A binder at this site on a DUF2336 domain-containing protein from Bradyrhizobium faces a mostly helical surface where aromatic and aliphatic side chains lie among carboxylates and arginines. Covering the nonpolar groups also strips water from their charged neighbors, which is costly unless the binder supplies polar partners.

The target sequence is MWVPTEQDANHIRNLAADRRAKAKALAGLDEGIKSMPPETLHRIAEAIASQGSAAYTTPSGPVLDLLTKLAEEDDLASFSRAFILLARAAPARAAFVAGAVPAKISNFLIKHRGVKATALIKWTESNPDWTEELKNALRDPDLFVRVVEDFASAIKQGAAAH

The starting binder is a nanobody (VHH) with the sequence EVKLVESGGGLVQPGGSLRLSCAASGFTKRIFIMGWYRQTPGKQRDLVADILKFSSTKYGDSVKGRFTISRDNTKNTVYLQMNSLKPEDTAVYYCAAKLFGRREFDYWGQGTQVTVSS

The two are predicted to dock like this:
């Protein structure tokens, strides 16, 4: 079992505080990560530092709470960015967290995109692969936003039910 | 199995227009993304435009405002309307499809030549 360390959180925290270290650490990352605001980096670092190893075996904890809060703020791009940094810092934990993403996006669709719960349930029955497509998109903030918006449109129009 | 058949390529003068079509057949309900790529000799294929199953679109920077991708799900067909064509748009244009749950475009058409010259 991979166990997260305070060293991982400190490393991300240092990236947010040290511009030179941030530039070097982000070399070779995709454009969506290179433009990440320092505030977002600090939020991710603090969530990782507060999480502890055992919290990744439950549906709650500081990292999952951060993802919920980013969805509540209607900030899907930062949601994806937070996941990307988690995946780099703690790959095994990222796989566990990815399993929670469909539930969080379901709640986002209902609360922020006017999707009815019954429509989402019916759409899911006709589109069982949607959770895999969300996971495939998590590592690309622009694609992730596009995929979630595409699903919102489809569910409200009922196009996939046919 | 998905099969993609392109049409609509040809020779056109600068400033002209063309409309490419790509008809999909087979397991079309599993197609999530359809798109157009183009390739000139000696270069990699570049994204021109793509469209998600439920109509979200993305365009390459060099074609924004001139090209429009659209999708007719009743005909399982995607279209590329190309306006204000320039000589640098000359390329082989490929239709491509990506299925749900897949990370890569697995299905490609044979390509159709678009030539823009005086």
């Amino acid at each position: 079992m991979w166990v997260p360390t305070e060293q991982d959180a400190n490393h991300i925290r240092n990236l947010a505080a040290d511009r030179r270290a941030k530039a070097k650490a982000l070399a070779g990352l995709d454009e969506g990560i290179k433009s990440m605001p320092p505030e977002t980096l600090h939020r991710i670092a603090e969530a990782i530092a507060s999480q502890g190893s055992a919290a990744y075996t439950t549906p709650s904890g500081p990292v999952l709470d951060l993802l919920t809060k980013l969805a509540e703020e209607d900030d899907l791009a930062s949601f994806s960015r937070a996941f990307i940094l988690l995946a780099r810092a703690a790959p095994a934990r990222a796989a566990f967290v990815a399993g929670a993403v469909p539930a969080k996006i379901s709640n986002f669709l209902i609360k922020h995109r006017g999707v009815k719960a019954t429509a989402l349930i019916k759409w899911t029955e006709s589109n069982p692969d949607w959770t895999e497509e969300l996971k495939n998109a998590l590592r690309d903030p622009d694609l992730f936003v596009r995929v979630v918006e595409d699903f919102a449109s489809a569910i409200k129009q009922g196009a996939a039910a046919h | 199995e998905v099969k993609l058949v392109e049409s609509g390529g040809g020779l056109v003068q600068p400033g002209g227009s063309l409309r490419l079509s790509c008809a999909a057949s087979g397991f079309t309900k599993r197609i999530f993304i359809m798109g157009w790529y183009r390739q000139t000799p000696g270069k990699q294929r570049d994204l021109v435009a793509d469209i998600l199953k439920f109509s979200s679109t993305k365009y390459g920077d060099s074609v924004k405002g001139r090209f429009t991708i659209s999708r007719d799900n009743t005909k399982n067909t995607v279209y590329l309307q190309m306006n204000s064509l320039k000589p640098e748009d000359t390329a082989v244009y490929y239709c491509a499809a990506k299925l749900f749950g897949r990370r890569e475009f697995d299905y490609w058409g044979q390509g159709t030549q678009v030539t823009v010259s005086s």

All structures and outcomes here are computed, so they reflect a model's assessment of the interface and no measurement of binding. Numbering is sequential along each chain and follows no antibody scheme.

In the starting complex, the initial baseline, the binder's CDR2 loop lies against target R146 and D150, CDR3 meets target D129, E133 and N136, and CDR1 reaches target E133, V147 and F151.

The first design makes the replacement F32K in CDR1, where the phenylalanine rests against target E133, V147 and F151. Predicted binding is about the same, and F32 stays. The lysine only grazes target E133, N136 and L143, and the binder shifts. Binder K53 takes over from K98 as the salt-bridge partner of target E133, binder S56 gains a hydrogen bond to target D150, and binder G101 loses its backbone hydrogen bonds to target E133 and N136. These gains and losses may roughly cancel.

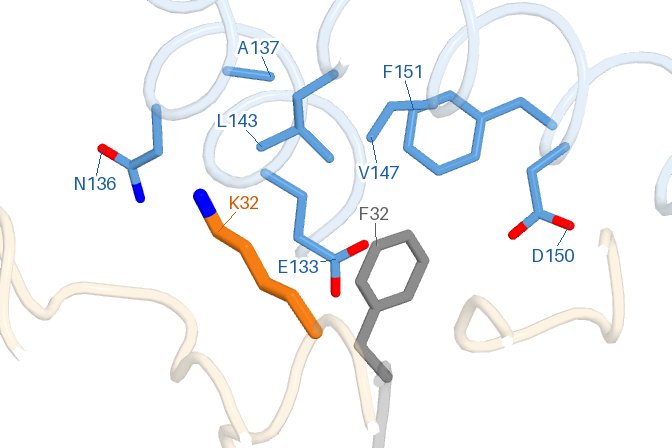
F32K, with the old side chain in gray, the new one in orange, and target residues including E133, V147 and F151 in blue. These views use one predicted model apiece and draw its polar contacts as dashes; the text goes by what most predictions agree on, which may be fewer bonds.

The neighboring I33 has no steady contact with the target, and the next design tests I33K. This variant is predicted to bind far worse and is dropped. The calculation cannot place it reliably, so contacts offer no explanation. One possibility is that the isoleucine supports the binder's own loops in a way that a charged side chain cannot.

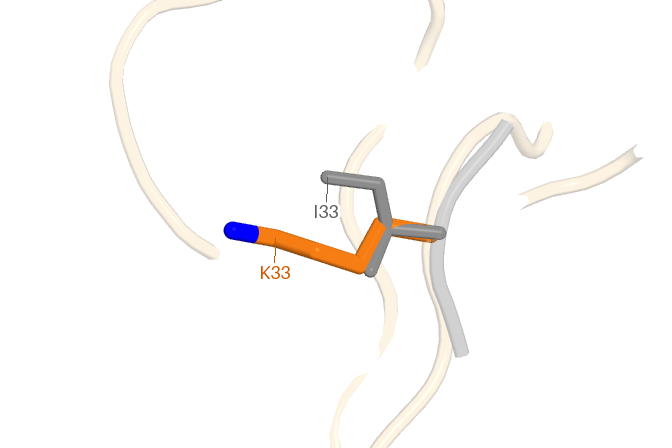
I33K, with no target residue near enough to be drawn.

In CDR3, F100Y adds a hydroxyl to a ring that lies against target D129 and E133. Predicted affinity holds level, leaving the baseline as it is. The tyrosine touches the same residues and its hydroxyl finds no evident partner, while binder K98 loses its salt bridge to target E133.

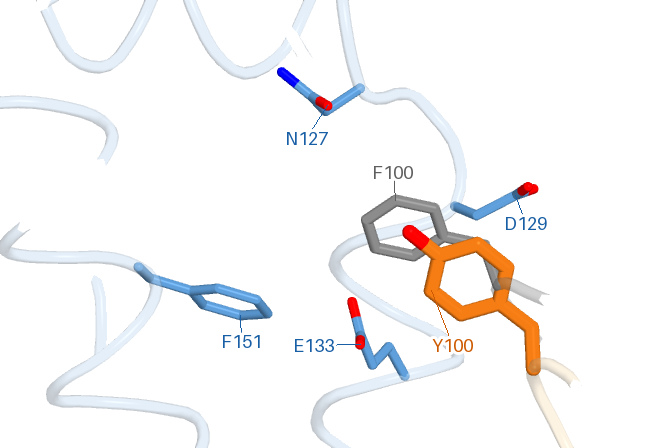
F100Y beside target N127, D129, E133 and F151.

The replacement S55T alters a CDR2 serine whose backbone hydrogen-bonds to target D150. The calculation has no clear preference, so serine remains. Threonine keeps the backbone bond and adds a side-chain bond to D150, while the salt bridge from binder K98 to target E133 disappears. The added bond apparently brings little net benefit.

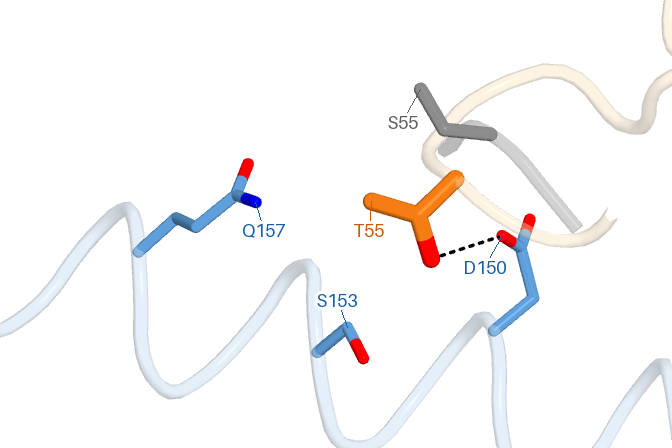
S55T with target D150, S153 and Q157.

T57D places a carboxylate at a CDR2 position that only brushes target R146. Predicted binding is essentially unchanged, and the replacement is not kept. The aspartate is just as peripheral and forms no salt bridge with the arginine. Elsewhere, the links from binder K98 to target E133 and from binder G101 to target N136 are lost.

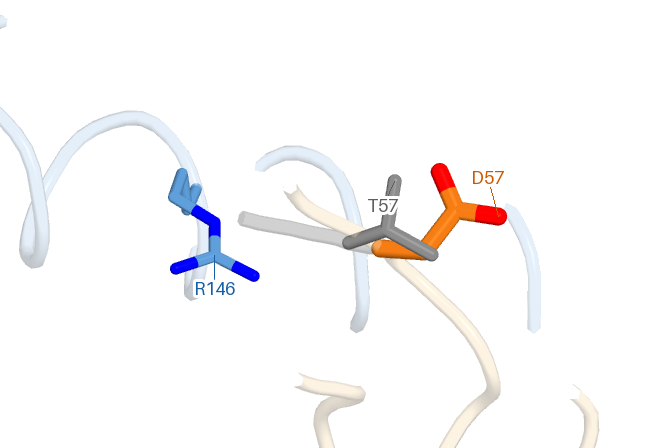
T57D near target R146.

With F32N, a small amide replaces the ring that contacts target E133, V147 and F151. The design is predicted to bind about as well as the baseline, which stands. The asparagine makes only glancing contact with target E133 and L143. The binder moves, bringing its F54 against target N127 and giving its S56 a new hydrogen bond to target D150, while its K98 and G101 lose their polar contacts. As with lysine, repositioning may compensate for the missing ring.

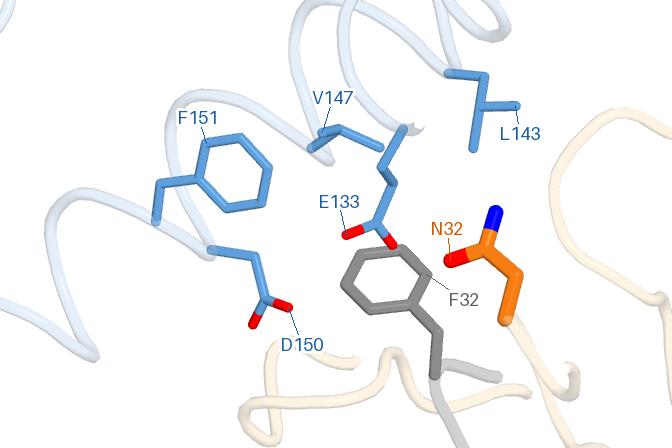
F32N among target E133, L143, V147, D150 and F151.

T57R puts a positive charge where the threonine lightly touches target R146. Predicted affinity hardly moves, and T57 is retained. The arginine also stays at the fringe of R146. Since neither charge makes a difference, this side chain probably points away from the interface.

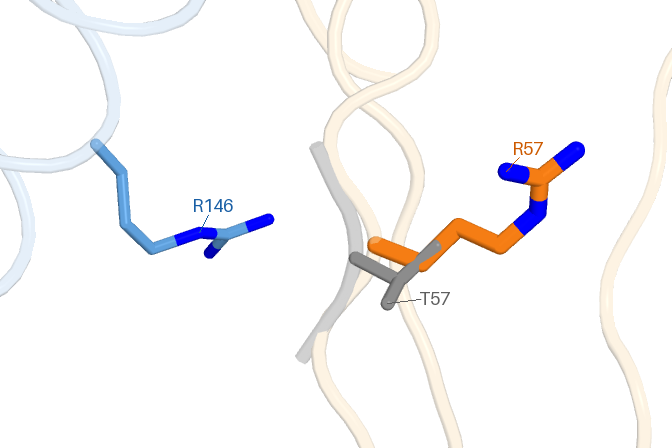
T57R near target R146.

The next design carries S56H in CDR2. The serine lies against target D150 and makes backbone hydrogen bonds to target R146 and D150. Predicted binding is stronger, and this design becomes the baseline. The histidine contacts both residues, hydrogen-bonds to R146 through its side chain and keeps the backbone bond to D150. The binder shifts, separating its F32 from target F151 and breaking the bonds from its K98 and G101 to target E133. A ring that offers both packing and hydrogen bonding seems to outweigh those losses.

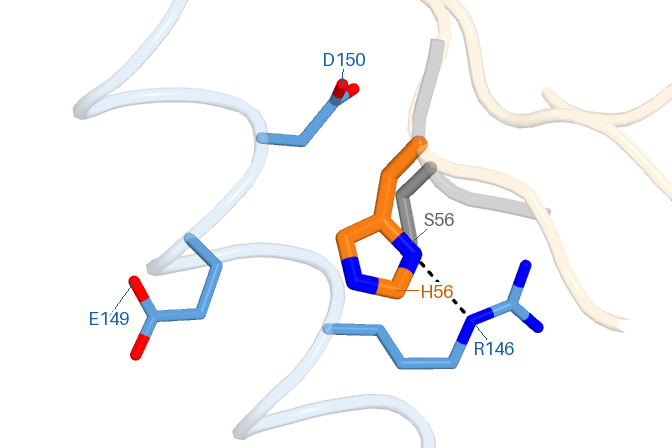
S56H with target R146, E149 and D150.

On this background, L52Y changes the CDR2 leucine that sits against target R146, V147 and D150. The replacement is strongly disfavored by the calculation and is discarded. No dependable bound arrangement emerges. A long, rigid phenol probably does not fit the space that leucine fills against the helix.

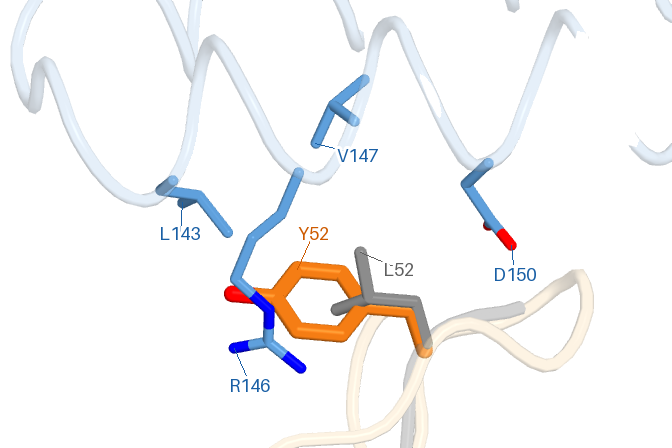
L52Y laid onto the baseline pose, with target L143, R146, V147 and D150.

S55G removes the side chain from the binder residue whose backbone bonds to target D150. Predicted affinity rises, and G55 joins H56 in the baseline. The backbone bond persists and nothing new forms, so the contacts do not account for the gain. Glycine may ease a loop conformation that is less accessible to serine or threonine.

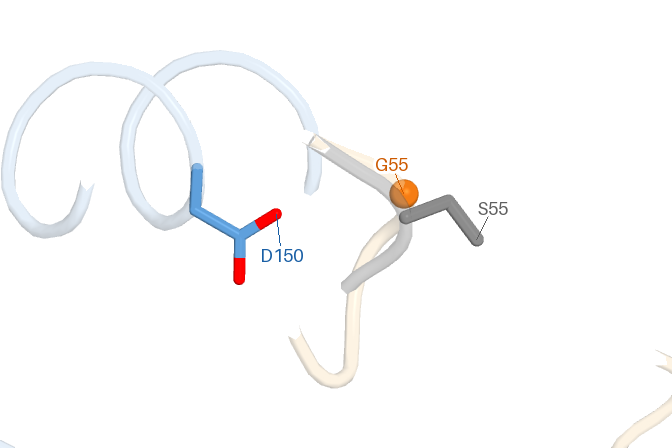
S55G beside target D150.

Binder D50, in CDR2, forms a salt bridge with target R146, and D50Q exchanges it for a longer, neutral amide. Predicted binding is far weaker, so the aspartate stays. The variant has no well-defined position on the target. The likely cause is loss of the charge pair, which may matter especially because binder K58 holds another positive charge close to R146.

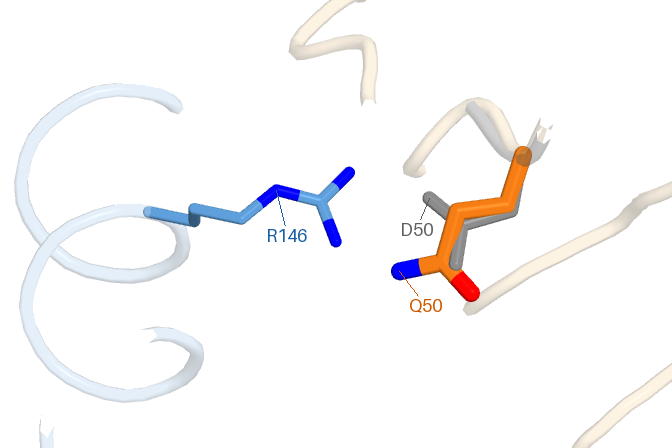
D50Q laid onto the baseline pose, with target R146.

H56Y enlarges the ring that rests on target R146 and D150 and, in the current baseline, hydrogen-bonds to both. The replacement is predicted to destabilize the complex and is not adopted. Tyrosine extends the packing to target E149 and keeps the backbone bond to D150, but makes no hydrogen bond to R146. Binder F54 gains contact with target N127, while binder F100 leaves target D129. Histidine's advantage thus appears to depend on its bonding to R146 more than on ring surface.

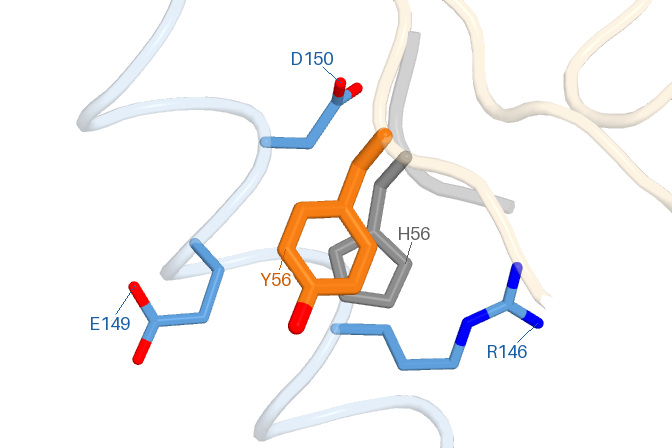
H56Y with target R146, E149 and D150.

F32Y adds a hydroxyl to the CDR1 ring, which in this baseline touches target E133, V147 and F151. The design is predicted to bind better, and Y32 is carried forward with G55 and H56. Tyrosine preserves the packing and adds a hydrogen bond to target D150, and binder R102 gains a backbone hydrogen bond to target N136. The benefit plausibly comes from pairing with the carboxylate while still covering the nonpolar patch.

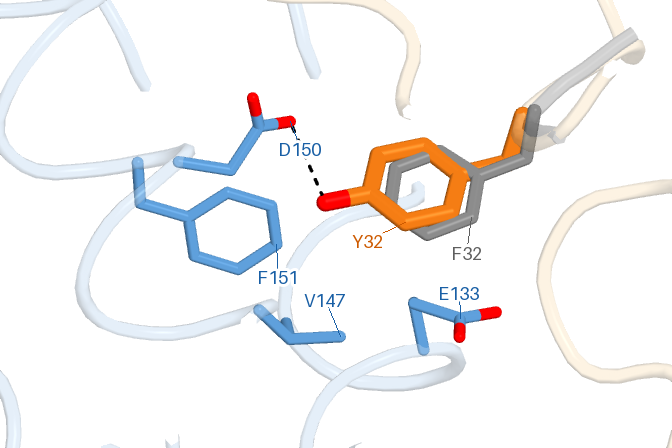
F32Y among target E133, V147, D150 and F151.

Y32V substitutes a short, branched side chain for the tyrosine that covers target E133, V147 and F151 and bonds to D150. Predicted affinity falls, and the baseline keeps Y32. Valine scarcely reaches target L143 and V147, and the binder resettles, with its I33 against target L143 and its K53 engaging target E133 and D150. Binder R30 loses a salt bridge to target D129, binder F100 parts from the same residue, and binder G101 loses its backbone bond to E133. The new contacts apparently cannot make up for these losses and for the phenol's own interactions.

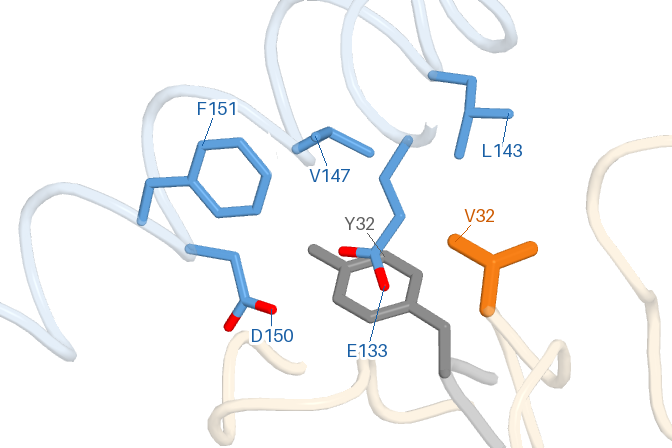
Y32V among target E133, L143, V147, D150 and F151.

L52F introduces a phenyl ring where the leucine meets target R146, V147 and D150. Predicted affinity falls sharply, and L52 is retained. The ring touches the same residues and also target L143, but binder Y32 loses contact with target F151 and binder H56 loses its hydrogen bonds to R146. Together with L52Y, this suggests that aromatic bulk here disturbs the neighboring contacts, with or without a hydroxyl.

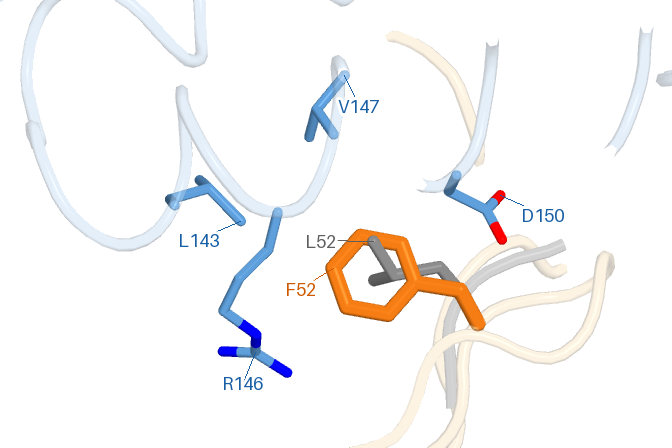
L52F with target L143, R146, V147 and D150.

I33L moves the branch point of a CDR1 side chain that now just skims target L143. Predicted binding is weaker, and isoleucine stays. The leucine has no persistent target contact, binder Y32 no longer rests on target V147, and binder R102 loses its bond to target N136. As with I33K, the effect is probably indirect, with the shape of isoleucine helping to position the binding loops.

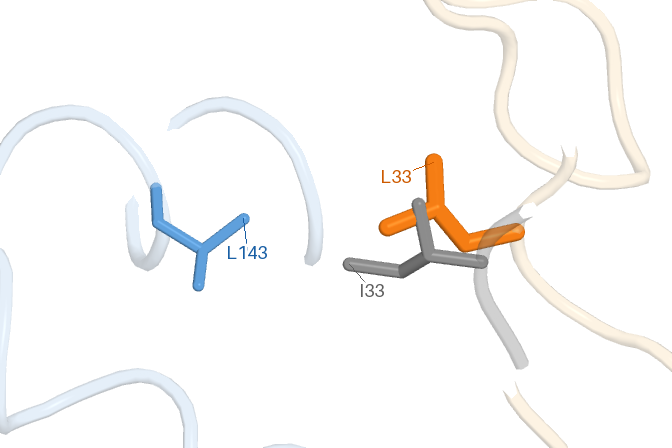
I33L near target L143.

The best design overall combines F32Y, S55G and S56H. It is predicted to bind far better than the starting nanobody, and its interface is modelled with confidence.

Its sequence is EVKLVESGGGLVQPGGSLRLSCAASGFTKRIYIMGWYRQTPGKQRDLVADILKFGHTKYGDSVKGRFTISRDNTKNTVYLQMNSLKPEDTAVYYCAAKLFGRREFDYWGQGTQVTVSS

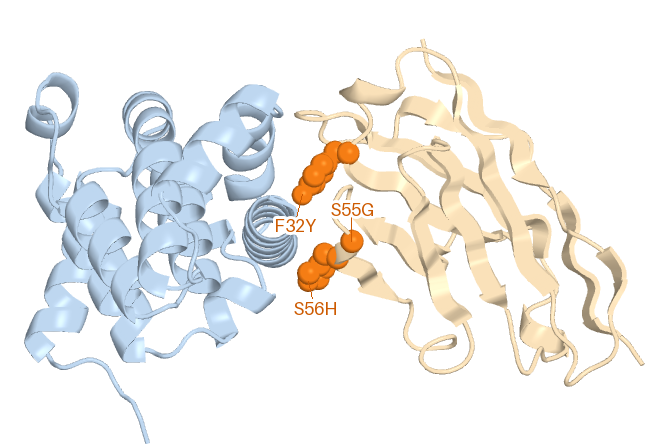
The whole final complex, with the target in pale blue, the binder in pale orange and the side chains that differ from the start as orange spheres.

The predictions favor a binder that surrounds target R146 and D150 with polar partners while covering the adjacent nonpolar surface. CDR2 carries much of this interface, with an aspartate at 50 to pair with R146, a leucine at 52 to fit against the helix, a glycine at 55, and a histidine at 56 that both packs and hydrogen-bonds. In CDR1, they favor a tyrosine at 32, which covers target V147 and F151 while bonding to D150, and an isoleucine at 33, probably as structural support.

The final model also places binder F54 against target W123, D150, F151 and A154, and binder R30 in salt bridges with target D129 and E132, although no replacement tests either position. On the starting background, binder position 100 accepts either phenylalanine or tyrosine, and position 57 tolerates either charge. The changes that the calculation disfavors are a neutral amide at 50, aromatic rings at 52, tyrosine in place of H56, valine in place of Y32, and lysine or even leucine at 33.